# Side-chain swaps in a minibinder against an NAD(P)-binding protein

The target is an NAD(P)-binding domain-containing protein from Actinomycetes.

Target sequence: MTTIAVVGATGRTGRAVVAEALARGNRVTAIVRTAGSLPPAPGLTVTVADPTVPGSLAGLLDEHHAVISALGARDRGPTTVYSAGATEIIAAMPPGGRLLVVSSAGLDIPSDAGPATRFLARALHRIMRDTYSDMARMEQLLAHSELRWTAIRPTRLTDGPAASRPRILLGTNTKAGPRTSRADLASYLLDAIDDPRTHGTAMAVSS

Starting binder: PPGLTPEERLAYGEQLLAEYGDELAAKTAAAVKAAEDDDDAEKSDARIDSLSPEVQELIHWLIVG

Computed backbone of the complex, before any changes:
Amino acid sequence: MTTIAVVGATGRTGRAVVAEALARGNRVTAIVRTAGSLPPAPGLTVTVADPTVPGSLAGLLDEHHAVISALGARDRGPTTVYSAGATEIIAAMPPGGRLLVVSSAGLDIPSDAGPATRFLARALHRIMRDTYSDMARMEQLLAHSELRWTAIRPTRLTDGPAASRPRILLGTNTKAGPRTSRADLASYLLDAIDDPRTHGTAMAVSS
Amino acid sequence: PPGLTPEERLAYGEQLLAEYGDELAAKTAAAVKAAEDDDDAEKSDARIDSLSPEVQELIHWLIVG
Repeated sequence: MTTIAVVGATGRTGRAVVAEALARGNRVTAIVRTAGSLPPAPGLTVTVADPTVPGSLAGLLDEHHAVISALGARDRGPTTVYSAGATEIIAAMPPGGRLLVVSSAGLDIPSDAGPATRFLARALHRIMRDTYSDMARMEQLLAHSELRWTAIRPTRLTDGPAASRPRILLGTNTKAGPRTSRADLASYLLDAIDDPRTHGTAMAVSS
Repeated sequence: PPGLTPEERLAYGEQLLAEYGDELAAKTAAAVKAAEDDDDAEKSDARIDSLSPEVQELIHWLIVG
């Protein structure tokens, strides 16, 4: 039995991570902005903090087997939720701590993309520039940290059961499928905790 | 638009596709043609920046939802 901290626990992805971690027999510390925002469950401890506020996570992330961040922006306008959250998580974790974050496959255009796919990907990158630039800032913060970090880069997130055969690509997303269920994403995040091949890297995933 | 149910989001995207799908297809075909002509990054950025807000929304819906 291990204890996992989940930051961003009330979003659709965060709730999927909490549910999967509890189903695997872990104890979970859910970091939430608002008391009462998660239903009580055996093995679940809820702690209130806003992870984008400087100093807010001090003392909260220093005794867990792993920390998983499912923080995300609510819309595609200007945001610092990814980079500010990463800053506070890194500051609160001991050196060498295990951190996994949710990023996006959209950060990179596959090197083998044809011209139609490349045009659409470049257009999307422009449309999503505020979100993707903050996610890129987050990944740079991780790369300069002393943590054992992994950035999981899903494709378009969907809600559905975890019954798929997952596709996992290290590095650039060249062959991931178009969709990733949140149940599969939660499974990938938890599977990666004890997989040293994922340390210090970004990995594309899909259902 | 935030706050849509899954059914509302699907209907919104289908409406965008019905109204702007041909424009997106034409813009994509033009970009493919331009790539054969060895375009540089500034010309590619200008082509992207010329997309109407409605076509941008369609692209977002198709790829991100």

All structures and binding effects here are computed predictions, not measurements.

1. The first round swaps A to E at position 41 and I to L at position 48, both in helix 2 of a binder that has no reliable placement on the target. With these, it is expected to bind more tightly, and it becomes the reference, the best design so far. L48 rests against target F119, R122, A123 and R126, while E41 has no lasting contact. Leucine's packing may help, but neither swap is tested alone.

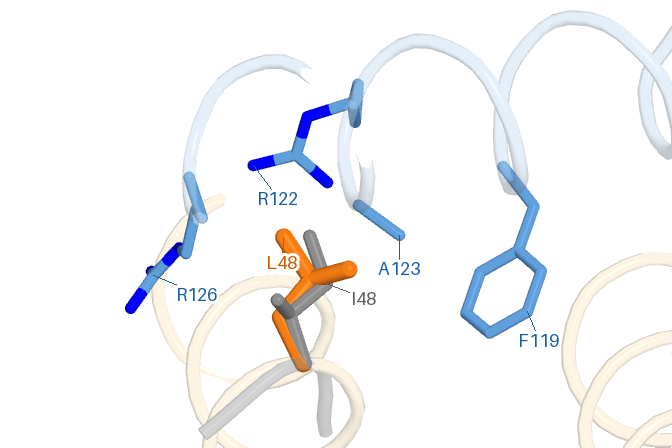
I to L at position 48 beside target F119, R122, A123 and R126, with the old side chain gray, the new one orange and target residues blue. Dashes in these pictures mark polar contacts in a single prediction; the text goes by what most predictions agree on, which may be fewer bonds.

2. Next come L to F at position 48, in that same patch, and H to F at position 60, where helix 3 meets target R76 and I127. The change badly hurts predicted binding. No dependable bound structure emerges, so one or both rings may be too bulky.

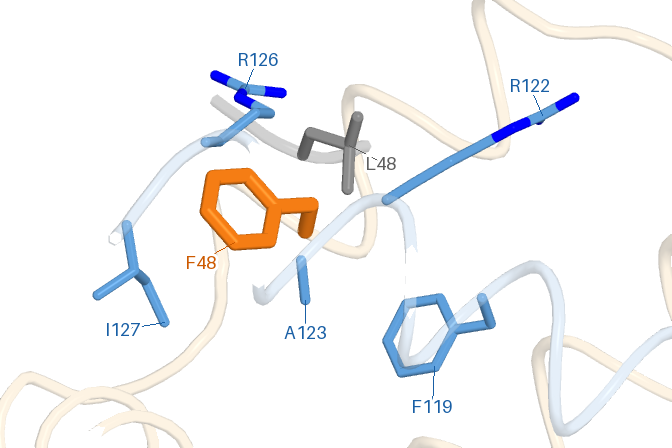
L to F at position 48, with target F119, R122, A123, R126 and I127.

3. Looking at H to V at position 60, where histidine touches target R76 and I127, the computed verdict is favorable, and the swap is kept. Valine meets the same two residues, so a compact nonpolar side chain probably just fits them better.

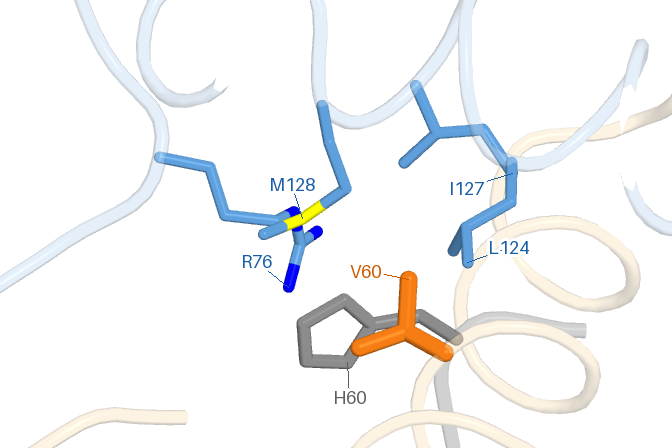
H to V at position 60, with target R76, L124, I127 and M128.

4. This round pairs A to Y at position 35 (helix 1) with L to D at position 62 (helix 3). The old residues graze target P115 and R156, respectively. With both swaps, the binder is expected to bind less tightly. Y35 packs against target P115, and D62 gains a backbone hydrogen bond to target R156 and a salt bridge to R179. These added contacts don't explain the loss.

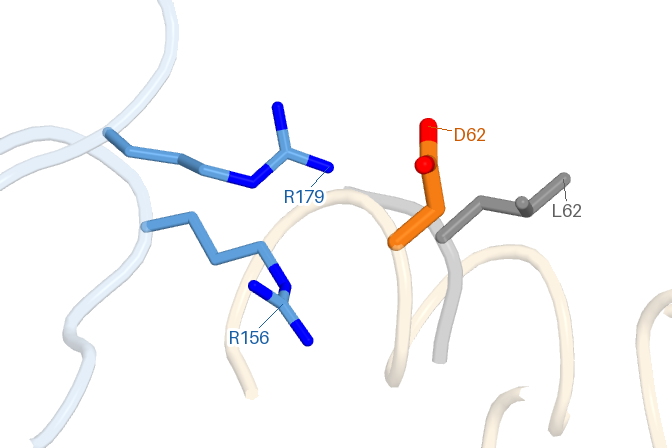
L to D at position 62, with target R156 and R179.

5. In helix 3, I to L at position 63 replaces a residue lying against target L124. The change helps modelled binding and joins the reference. L63 reaches target L120 as well as L124, suggesting that leucine's shape covers this hydrophobic surface better.

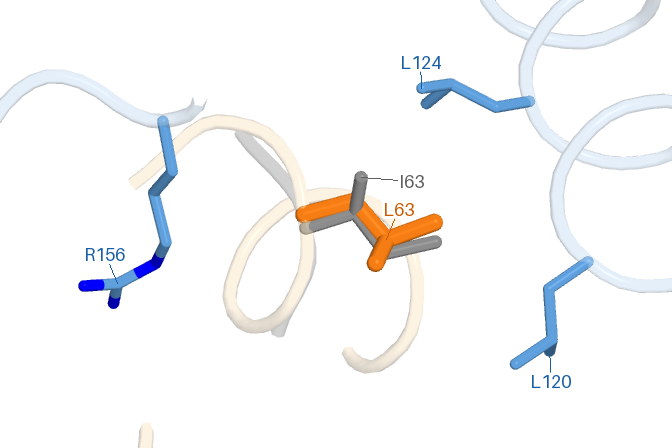
I to L at position 63, with target L120, L124 and R156.

6. The swaps are L to D at position 48, which contacts target F119, R122, A123 and R126, and Q to R at position 56, where helix 3 touches target I127. The predicted verdict is strongly unfavorable, and the binder's placement becomes uncertain. Both put charge against nonpolar groups, so either could be responsible.

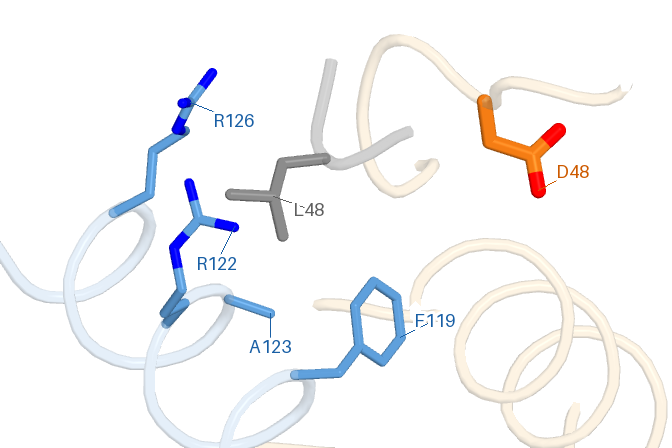
L to D at position 48, overlaid on the reference pose beside target F119, R122, A123 and R126.

7. With S replacing a helix 1 residue that only brushes target L120 (L to S at position 24), the binder is expected to bind far less tightly. It no longer docks convincingly. So light a contact hardly explains this; leucine may instead help hold the binder's helices together.

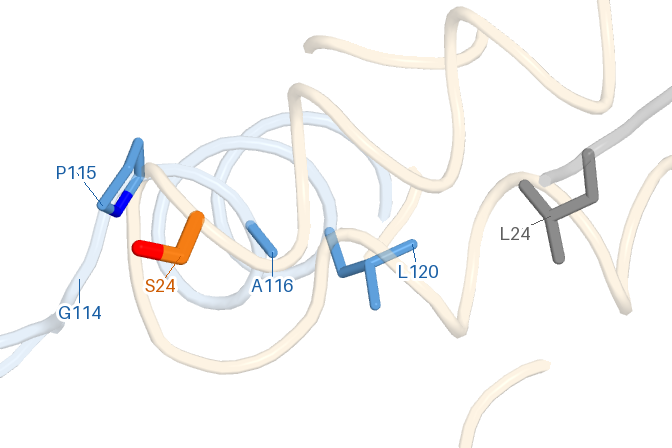
L to S at position 24, overlaid on the reference pose beside target G114, P115, A116 and L120.

8. Also in helix 1, A to R at position 31 replaces a methyl group sitting against target F119. The change severely hurts predicted binding and leaves no trustworthy complex. There is probably too little room for a long, charged side chain.

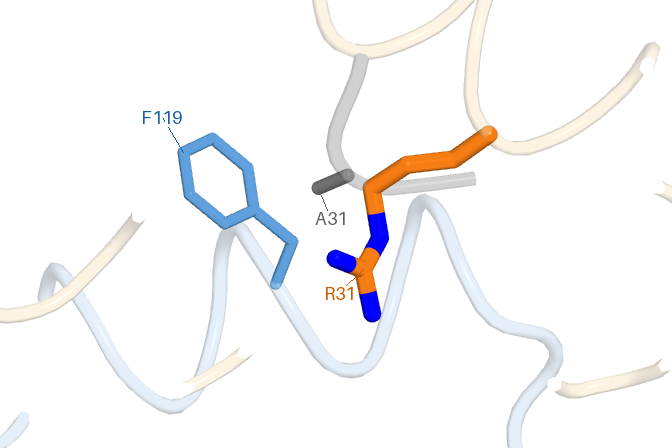
A to R at position 31, overlaid on the reference pose beside target F119.

9. Here L to I at position 48, on the target's F119 patch, accompanies W to F at position 61, where helix 3 has a backbone hydrogen bond to target R156. The computed verdict is about neutral, so the reference stays. Both positions keep their contacts, while binder R9 comes near the like-charged target R12. Isoleucine seems acceptable here, which cautions against crediting round 1 to leucine alone.

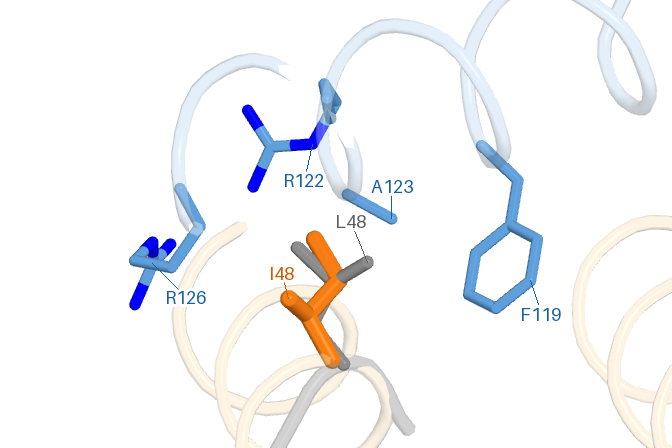
L to I at position 48, with target F119, R122, A123 and R126.

10. In the current reference, L62 has a backbone hydrogen bond to target R156. With L to F at position 62, the binder is expected to bind less tightly. F62 only skims R156, and binder R9 again approaches target R12. The ring may shift this end of helix 3 out of hydrogen-bonding position.

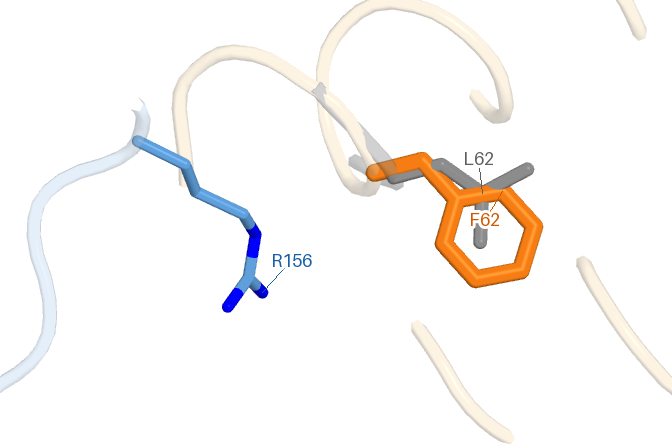
L to F at position 62, with target R156.

11. Helix 2 takes S to I at position 44 and R to I at position 47. The serine hydrogen-bonds to target R122, while the arginine has no consistent target partner. The change helps predicted binding, and both swaps carry forward. I47 packs against target F119, I44 lightly touches F119 and R122, and binder E41 gains a salt bridge to R122. Extra nonpolar cover for F119 is a plausible reason.

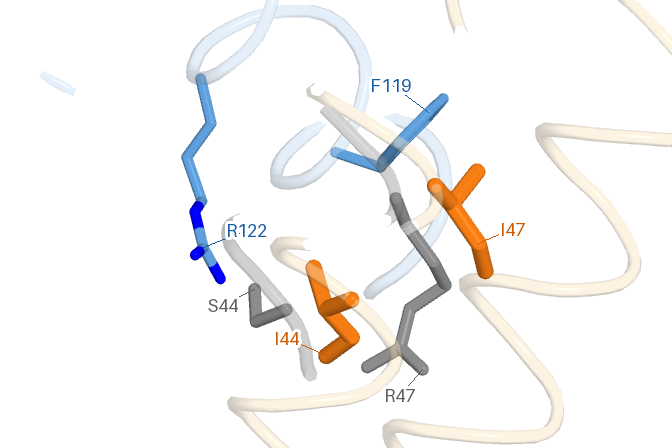
S to I at position 44 and R to I at position 47, with target F119 and R122.

12. A to Y at position 35 and L to D at position 62 return on the updated reference, where A35 grazes target P115 and L62 has its backbone bond to target R156. The modelled verdict is unfavorable. Y35 contacts target P115, R118 and F119 and hydrogen-bonds to R122, while binder D62 keeps the backbone bond. Again the contacts give no explanation, though aspartate's low helix propensity could matter.

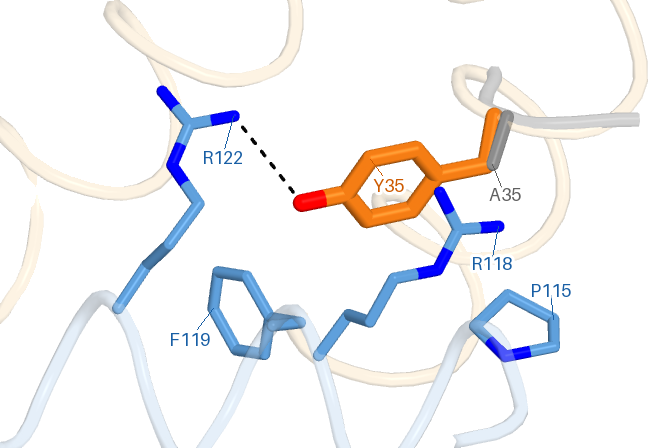
A to Y at position 35, with target P115, R118, F119 and R122.

13. V to G at position 60 removes the side chain resting on target R76 and I127. With it gone, the binder is expected to bind less tightly. G60 makes only glancing contact with target R76, L124 and I127, although binder V64 picks up target M128. Glycine likely leaves a gap and loosens the helix.

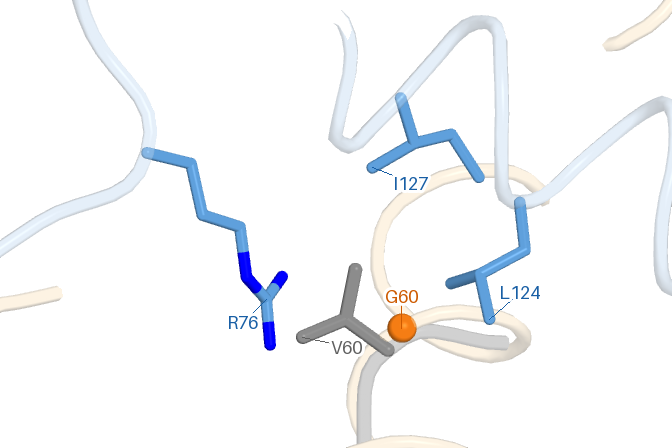
V to G at position 60, with target R76, L124 and I127.

14. I to Q at position 44 alters a light contact with target F119 and R122. The change is roughly neutral for predicted binding and is not kept. Q44 hydrogen-bonds to R122 while binder E41 loses its salt bridge there, possibly an even trade. This hints that I47 matters more than I44 in round 11.

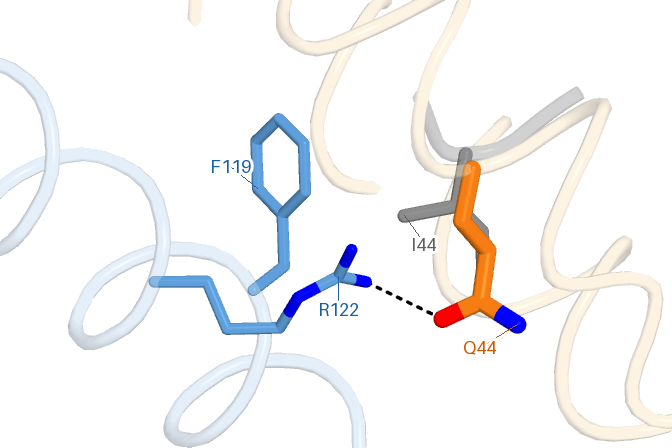
I to Q at position 44, with target F119 and R122.

15. A to W at position 31, against target F119, comes with V to W at position 64, where helix 3 touches target L124. The computed verdict is strongly unfavorable. W31 meets target R118 and F119, W64 moves to target M128, T131 and Y132, and binder V32 loses target A116. One or both large rings may push the binder off its seat.

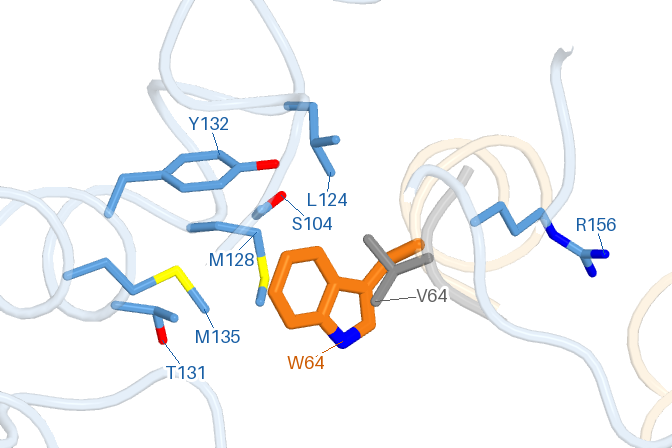
V to W at position 64, with target residues including L124, M128, T131 and Y132.

The best design is the reference from round 11, predicted to bind far better than the start. Its changed residues are E41, I44, I47, L48, V60 and L63.

Final binder: PPGLTPEERLAYGEQLLAEYGDELAAKTAAAVKAAEDDDDEEKIDAILDSLSPEVQELIVWLLVG

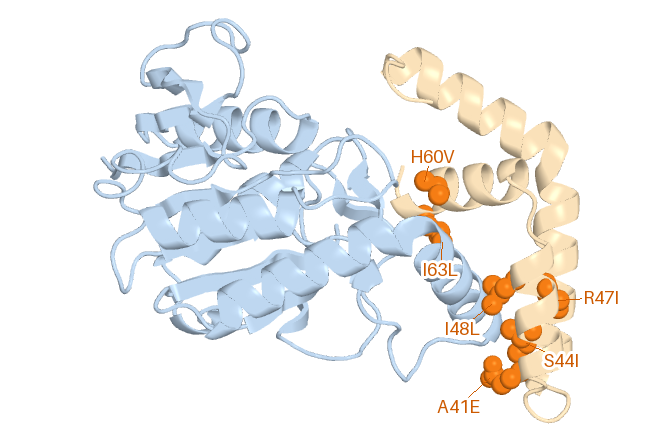
The final complex, with the target pale blue, the binder pale orange and side chains that differ from the start as orange spheres.

The predictions favor small to medium nonpolar side chains along the target's helical surface from P115 to I127. Binder T28, A31, I47 and L48 surround target F119, and binder V32 covers target P115 and A116. In helix 3, leucine at 63 spans target L120 and L124, and valine at 60 suits target R76 and I127 better than histidine or glycine. Acidic residues meet the surrounding arginines: binder E41 and D45 pair with target R122, D49 with R126, and E57 with R76. Binder W61 and L62 add backbone hydrogen bonds to target R156.

The predictions also favor keeping binder position 31 small and retaining leucine at 24 and 62, while 44 accepts isoleucine or glutamine. They disfavor designs that put charge or large rings into the packed positions, though much of that evidence comes from paired swaps.